A single tyrosine on a helix near the start of Abitram, the target protein here, is touched by a whole cluster of side chains from the last helix of a 65-residue minibinder. Nothing here comes from an assay: the structures and all effects on binding are a model's predictions.

Target sequence: MAEEGEGEAASCPSVVERYFTRWYKTDVKGKPCEDHCVLQHSNRLCVITLAESHPLLQSGRKIQSINYQISANCSRLQNKVTGKSKRGGQFLTELAPLCRIKCTDGEEYTIYSCIRGRLLEVNENILQEPSLLQEKPSTEGYIAVVLPKFEESKSITQALITREQYQEITVKRTRTAEQS

Starting binder: GKLKEKIRSLLVKLFPQFEDEINEDVDEYDDDAEDIPLIEAMNILLIRLSFRDDSVFDKFYEAVQ

The two are predicted to dock like this:
């Protein structure tokens, strides 16, 4: 009963439905079903999350670790946009990796920005509590916050699809799987 | 500066349950260090809080009208 609001779609819309627009990128980096969601706030900030059909949300796999160290010389955790020790926000291309998620069965997933922009924050809480990523993927389990350039805000979604289009794709995947 | 402290006071008043996190973010913000604009820093904080309390943006926008 602690999550009554999530099951009551008729009672009131969630903060995500009230303040964000959902955009999707499917099969990111050509990896089947590795879909990502971009939550675009009315204030222009974009939050990167797993999409509903991502294998981490569908497979029952358990997360072993989440790592924002992308390479030996690149850590998204060292991205600082405030404070005396800041190094400025890292600029991301659409396919810039944000983190790698390793599962207990040996599977590994990379999460990407999906949009061009300045990296403002990564979610450090999922390092301490990885289950948030699977339990609350669109809220407390977010991956990162990215700010696109102002002049690009209307066009950032050109390579993204709407929620309705995403739902059509997921239905089509089910039909294809049943035919196999 | 003065705007940063006004924002701190407003946010702590509206969201006393998040006082420690608000203070930590505000204390880290440095007017002298060419940080991102204060409004953008505040909006990032508000997004984080809204994921834990669904009413955050409702209360914030009501208070600033």
């Amino acid at each position: 009963m602690a999550e009554e609001g999530e099951g009551e779609a008729a009672s009131c819309p969630s903060v995500v439905e009230r303040y964000f627009t959902r955009w999707y990128k499917t099969d990111v980096k050509g990896k089947p079903c590795e879909d990502h969601c971009v939550l675009q706030h009315s204030n222009r900030l974009c939050v990167i999350t797993l999409a509903e059909s991502h294998p981490l949300l569908q497979s029952g796999r358990k997360i072993q670790s989440i790592n924002y160290q992308i390479s030996a010389n690149c850590s998204r955790l060292q991205n600082k946009v405030t404070g005396k020790s800041k190094r400025g926000g890292q600029f991301l291309t659409e396919l810039a990796p944000l983190c790698r998620i390793k599962c207990t069965d040996g599977e590994e997933y990379t999460i990407y920005s999906c949009i061009r922009g300045r990296l403002l924050e990564v979610n450090e809480n999922i390092l301490q509590e990885p289950s948030l990523l699977q339990e609350k993927p669109s809220t407390e389990g977010y991956i990162a916050v990215v700010l696109p350039k102002f002049e690009e805000s209307k066009s950032i979604t050109q390579a993204l699809i709407t929620r309705e289009q995403y739902q059509e794709i997921t239905v089509k995947r089910t039909r294809t799987a049943e035919q196999s | 500066g003065k705007l940063k402290e006004k924002i701190r006071s407003l946010l702590v008043k509206l969201f006393p349950q998040f006082e420690d996190e608000i203070n930590e973010d505000v204390d880290e913000y440095d007017d002298d260090a060419e940080d991102i604009p204060l409004i953008e820093a505040m909006n990032i904080l508000l997004i984080r809080l809204s994921f834990r309390d669904d009413s955050v943006f409702d209360k914030f926008y009501e208070a600033v009208q």

That tyrosine is the target's Y19, met by binder F57, D58 and Y61. The binder's third helix lies across target F20, H41, L45 and E121, while an acidic stretch before it faces the target's lysine-rich loop around G83. Each design alters the parent sequence, the best binder so far, which begins as the starting binder. Position numbers always refer to the binder.

## Design 1: positions 36 and 41

Changing I to V at position 36 and A to P at position 41 is predicted to diminish binding sharply. I36 rested against target V81, with a backbone hydrogen bond, and A41 grazed target T82. No reliable complex emerges now; proline may disrupt the third helix.

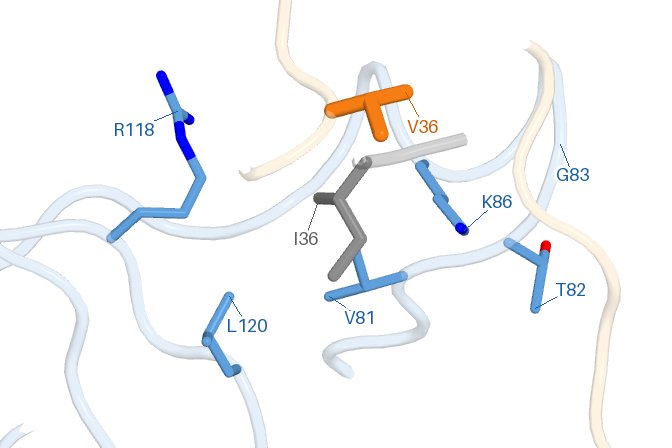
I to V at position 36 near target V81 and T82, with the old side chain gray, the new one orange and target residues blue. In every panel, a dashed line is a polar contact in that particular model; the discussion ignores those that don't recur across predictions.

## Design 2: positions 28 and 58

With E to Y at position 28 and D to E at position 58, the design underperforms in silico. Residue 28 trades target G83 for K80, and the binder shifts. D58 formed a salt bridge with target R18 and hydrogen-bonded to Y19; glutamate hardly reaches either, suggesting that length matters alongside charge.

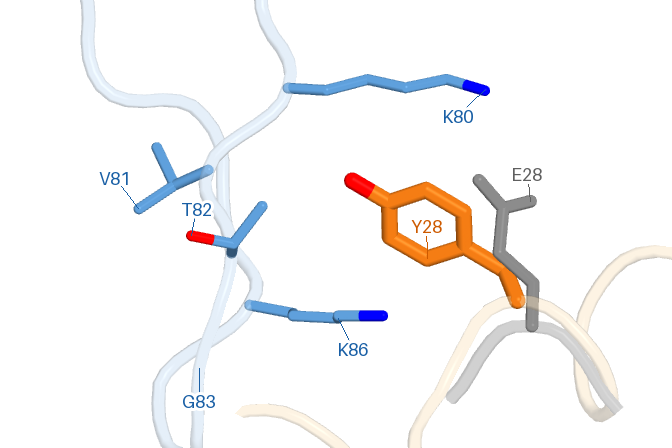
E to Y at position 28, beside target K80 and G83.

## Design 3: positions 30 and 35

D to T at position 30 and D to I at position 35 leave predicted binding about level. T30 only brushes target G83, where D30 sat snugly, and I35 gives up the hydrogen bond to G83 and salt bridge to target K86. These loop contacts appear dispensable.

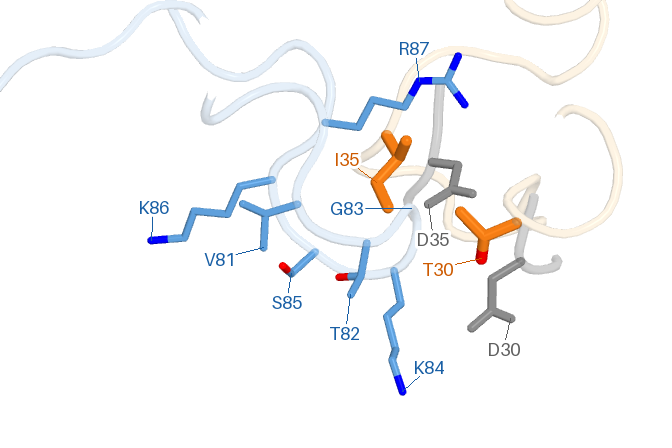
D to T at position 30 and D to I at position 35, along target G83 to K86.

## Design 4: positions 34 and 48

E to Y at position 34 with R to N at position 48 is expected to reduce affinity. Residue 34 loses its backbone hydrogen bond to target K86, though design 3 tolerated that. N48 hydrogen-bonds to target E121 and Y142, perhaps poor compensation for arginine's salt bridge with E121.

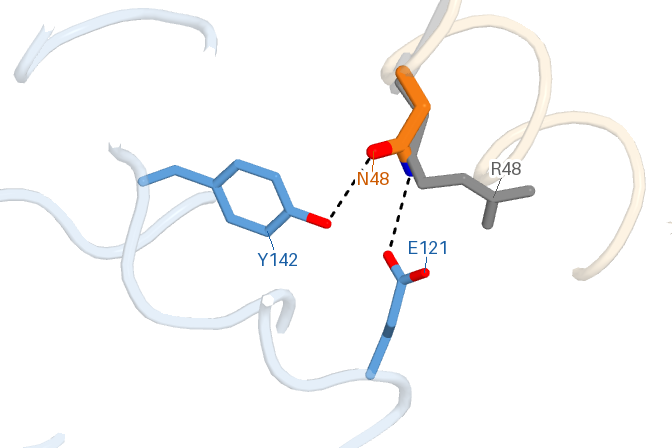
R to N at position 48, with target E121 and Y142.

## Design 5: positions 35 and 48

This design carries D to N at position 35 and R to L at position 48, and underperforms badly in silico. N35 lets go of the target loop, L48 leans on target Y142 instead of pairing with E121, and the binder moves. Since design 3 managed without D35, the missing arginine is the likelier cause.

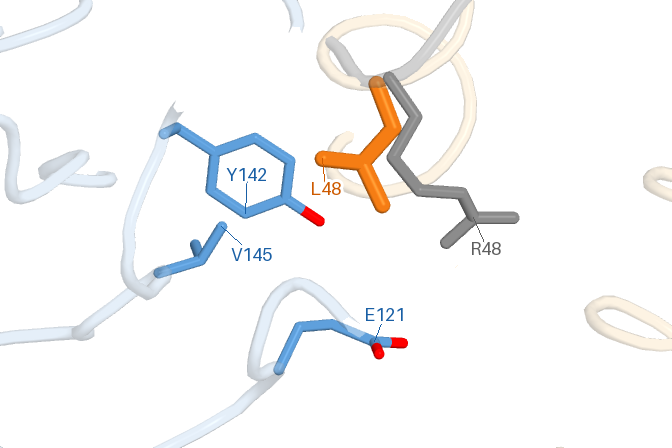
R to L at position 48, near target E121, Y142 and V145.

## Design 6: positions 57 and 58

F to E at position 57 and D to H at position 58 are predicted to diminish binding greatly. E57 keeps the contacts with target Y19 and H41, even hydrogen-bonding to H41, but lacks an aromatic face. H58 abandons aspartate's bonds to target R18 and Y19. Either loss could matter.

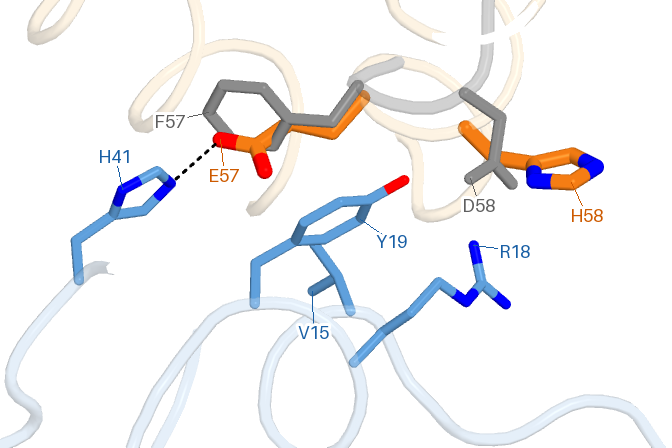
F to E at position 57 and D to H at position 58, facing target R18, Y19 and H41.

## Design 7: positions 47 and 61

After I to V at position 47 and Y to R at position 61, expected affinity is essentially unchanged. The smaller valine keeps target F20 but loses H41 and L45, the latter picked up by binder I44. R61 still lies against target Y19, its long chain plausibly standing in for the ring.

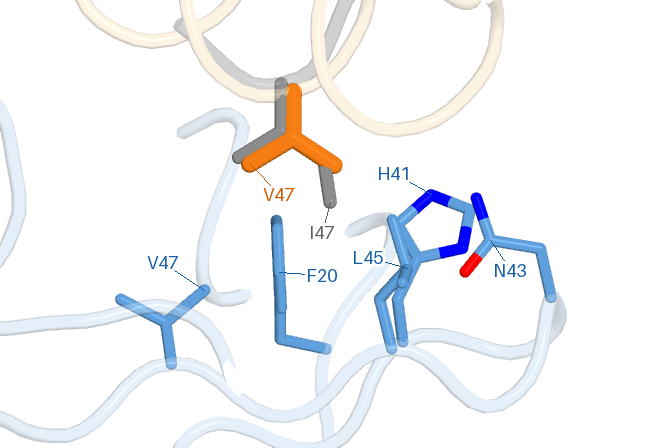
I to V at position 47, among target F20, H41 and L45.

## Design 8: positions 43 and 57

N to P at position 43, together with F to L at position 57, is expected to reduce affinity severely. Binder N43 touched the target's own N43, and F57 covered target Y19 and H41. The model cannot place this variant convincingly; a mid-helix proline and a lost ring are both suspects.

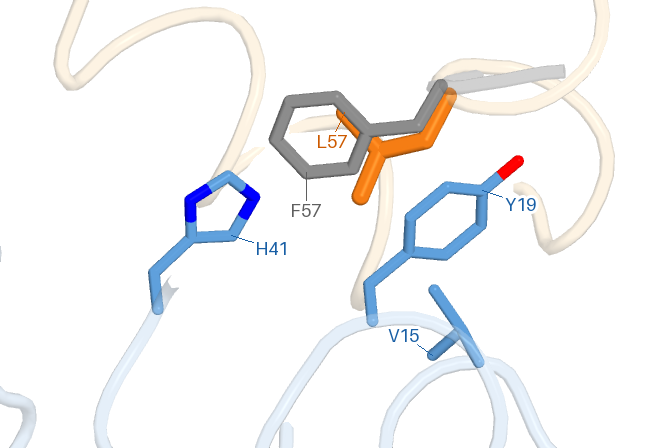
F to L at position 57, beside target Y19 and H41.

## Design 9: positions 34 and 52

Combining E to L at position 34 with R to Y at position 52 underperforms in silico. Y52 lies on target E140 as arginine did, but without a complementary charge. L34 leaves target K86, and binder D35 detaches too. Design 3 tolerated similar losses, so the contacts leave this drop unexplained.

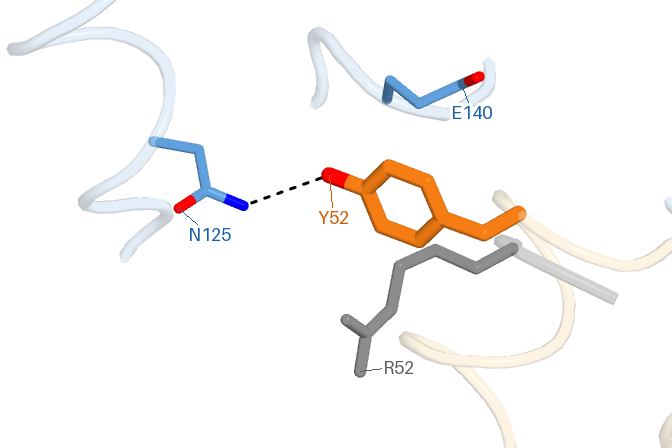
R to Y at position 52, near target E140.

## Design 10: positions 41 and 61

A to L at position 41 and Y to D at position 61 are predicted to diminish binding steeply. No dependable binding mode remains. Leucine may crowd the spot where alanine skimmed target T82, and aspartate is probably too short to cover target Y19 as tyrosine and arginine do.

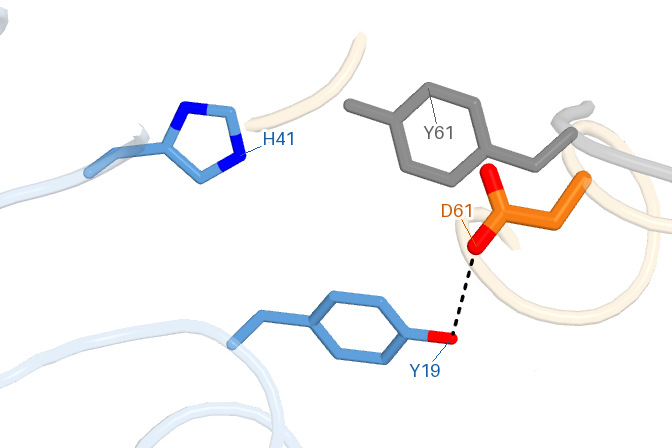
Y to D at position 61, with target Y19 and H41.

## Design 11: positions 54 and 57

With D to Y at position 54 and F to L at position 57, the design underperforms by a wide margin in silico. Y54 still touches target S14 and V15, but loses the hydrogen bonds to V15 and R18 and the salt bridge with R18. L57 retains target Y19 but not H41, so neighboring anchors loosen together.

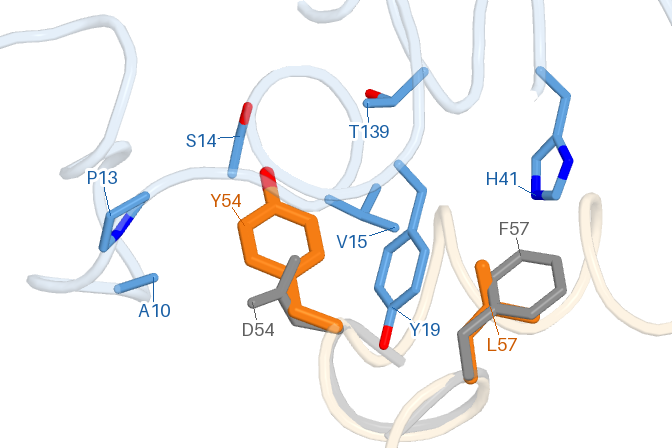
D to Y at position 54 and F to L at position 57, near target S14, V15, Y19 and H41.

## Design 12: positions 47 and 58

A design pairing I to L at position 47 with D to F at position 58 is expected to reduce affinity drastically. It yields no trustworthy complex. Leucine may fit differently against target F20, H41 and L45, while phenylalanine cannot reproduce aspartate's polar bonds to target R18 and Y19.

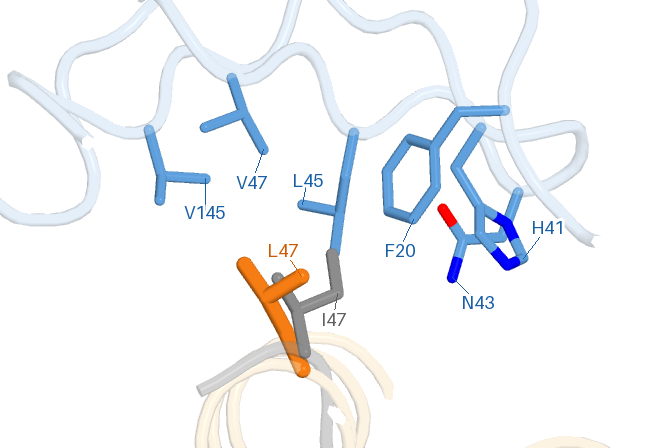
I to L at position 47, among target F20, H41 and L45.

## Design 13: positions 26 and 44

V to L at position 26 and I to L at position 44 are predicted to boost binding. Residue 26 makes no lasting target contact either way. I44 touched target L120 and E121; L44 keeps E121 and reaches L45 and V145, suggesting a better hydrophobic fit, though neither change is tried alone. Both enter the parent sequence.

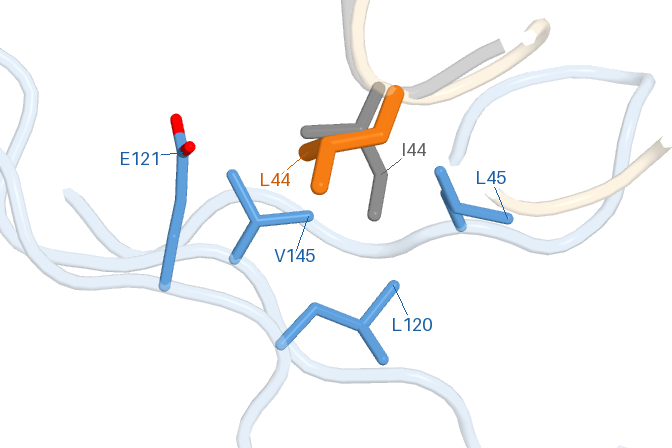
I to L at position 44, with target L45, L120, E121 and V145.

## Design 14: positions 24 and 37

Adding E to K at position 24 and P to D at position 37 outperforms the updated parent sequence in silico. Residue 24 stays off the target. Proline had no stable partner, whereas D37 hydrogen-bonds to target S85 and forms a salt bridge with R87; binder D32 also pairs with target K84. Charge matching may help, as may removing proline. Both changes carry forward.

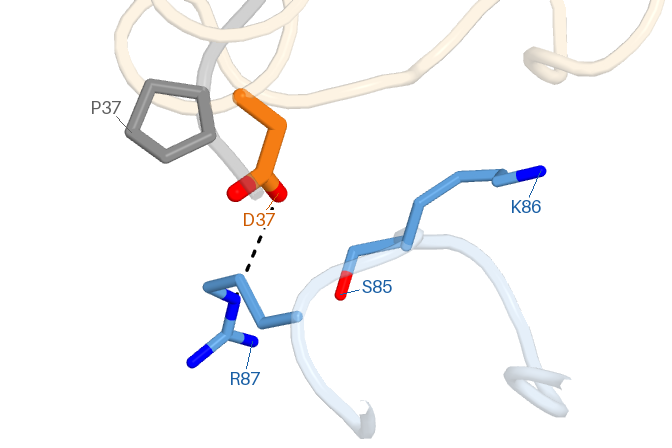
P to D at position 37, beside target S85 and R87.

## Design 15: positions 30 and 50

D to E at position 30 plus S to R at position 50 is expected to reduce affinity heavily. In the parent sequence, D30 rests on target K84 and S50 just meets target V15. The complex now becomes uncertain, possibly because arginine is too bulky there.

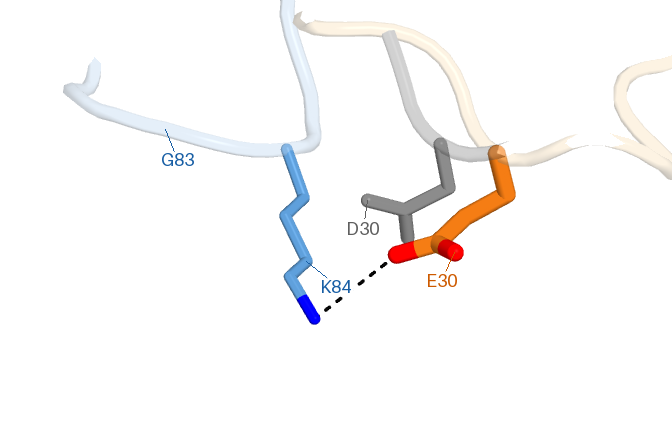
D to E at position 30, near target G83 and K84.

## Design 16: positions 29 and 50

Y to I at position 29 and S to V at position 50 are predicted to diminish binding. V50 sits more firmly on target V15 than serine did, but I29 loses tyrosine's contact with target K86, and binder E28 loses its salt bridge to that lysine. The looser loop may outweigh the added packing.

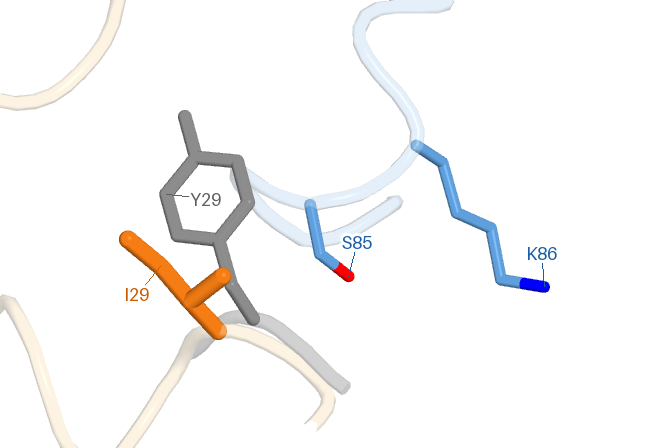
Y to I at position 29, near target S85 and K86.

## Design 17: positions 28 and 37

With E to K at position 28 and D to S at position 37, the design matches the parent sequence in silico and is not kept. The salt bridges to target K86 and R87 vanish, as does the hydrogen bond to S85. Design 14's gain therefore may not depend on D37's charge.

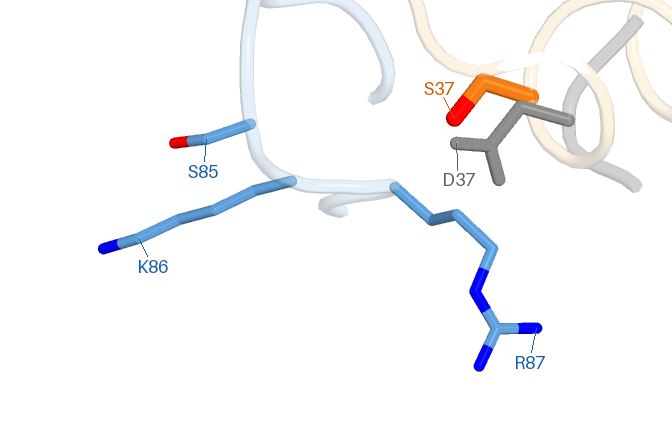
D to S at position 37, along target S85 to R87.

## The resulting binder

Design 14 is the overall best, carrying K24, L26, D37 and L44, and is predicted to bind far better than the starting binder.

Final sequence: GKLKEKIRSLLVKLFPQFEDEINKDLDEYDDDAEDIDLIEAMNLLLIRLSFRDDSVFDKFYEAVQ

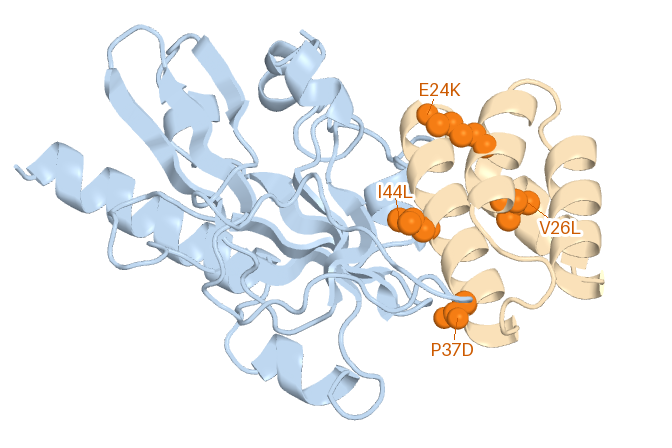
The whole final complex, with the target pale blue, the binder pale orange and side chains that differ from the start as orange spheres.

## What this target wants

Because changes come in pairs, single-position preferences remain inferences. The predictions favor a hydrophobic center: leucine at position 44 against target L45 and V145, isoleucine or valine at 47 on target F20, and the never-varied F51 against target F20, V47 and Y142. Alongside, they favor arginine at 48, pairing with target E121.

Around target R18 and Y19, they favor aspartates at positions 54 and 58, phenylalanine at 57, and tyrosine or arginine at 61. Acidic residues complement the target's basic loop, but several are replaceable.

The predictions argue against prolines within the third helix, larger residues at 41 or 50, aspartate at 61, and losing Y29, E34 or R52.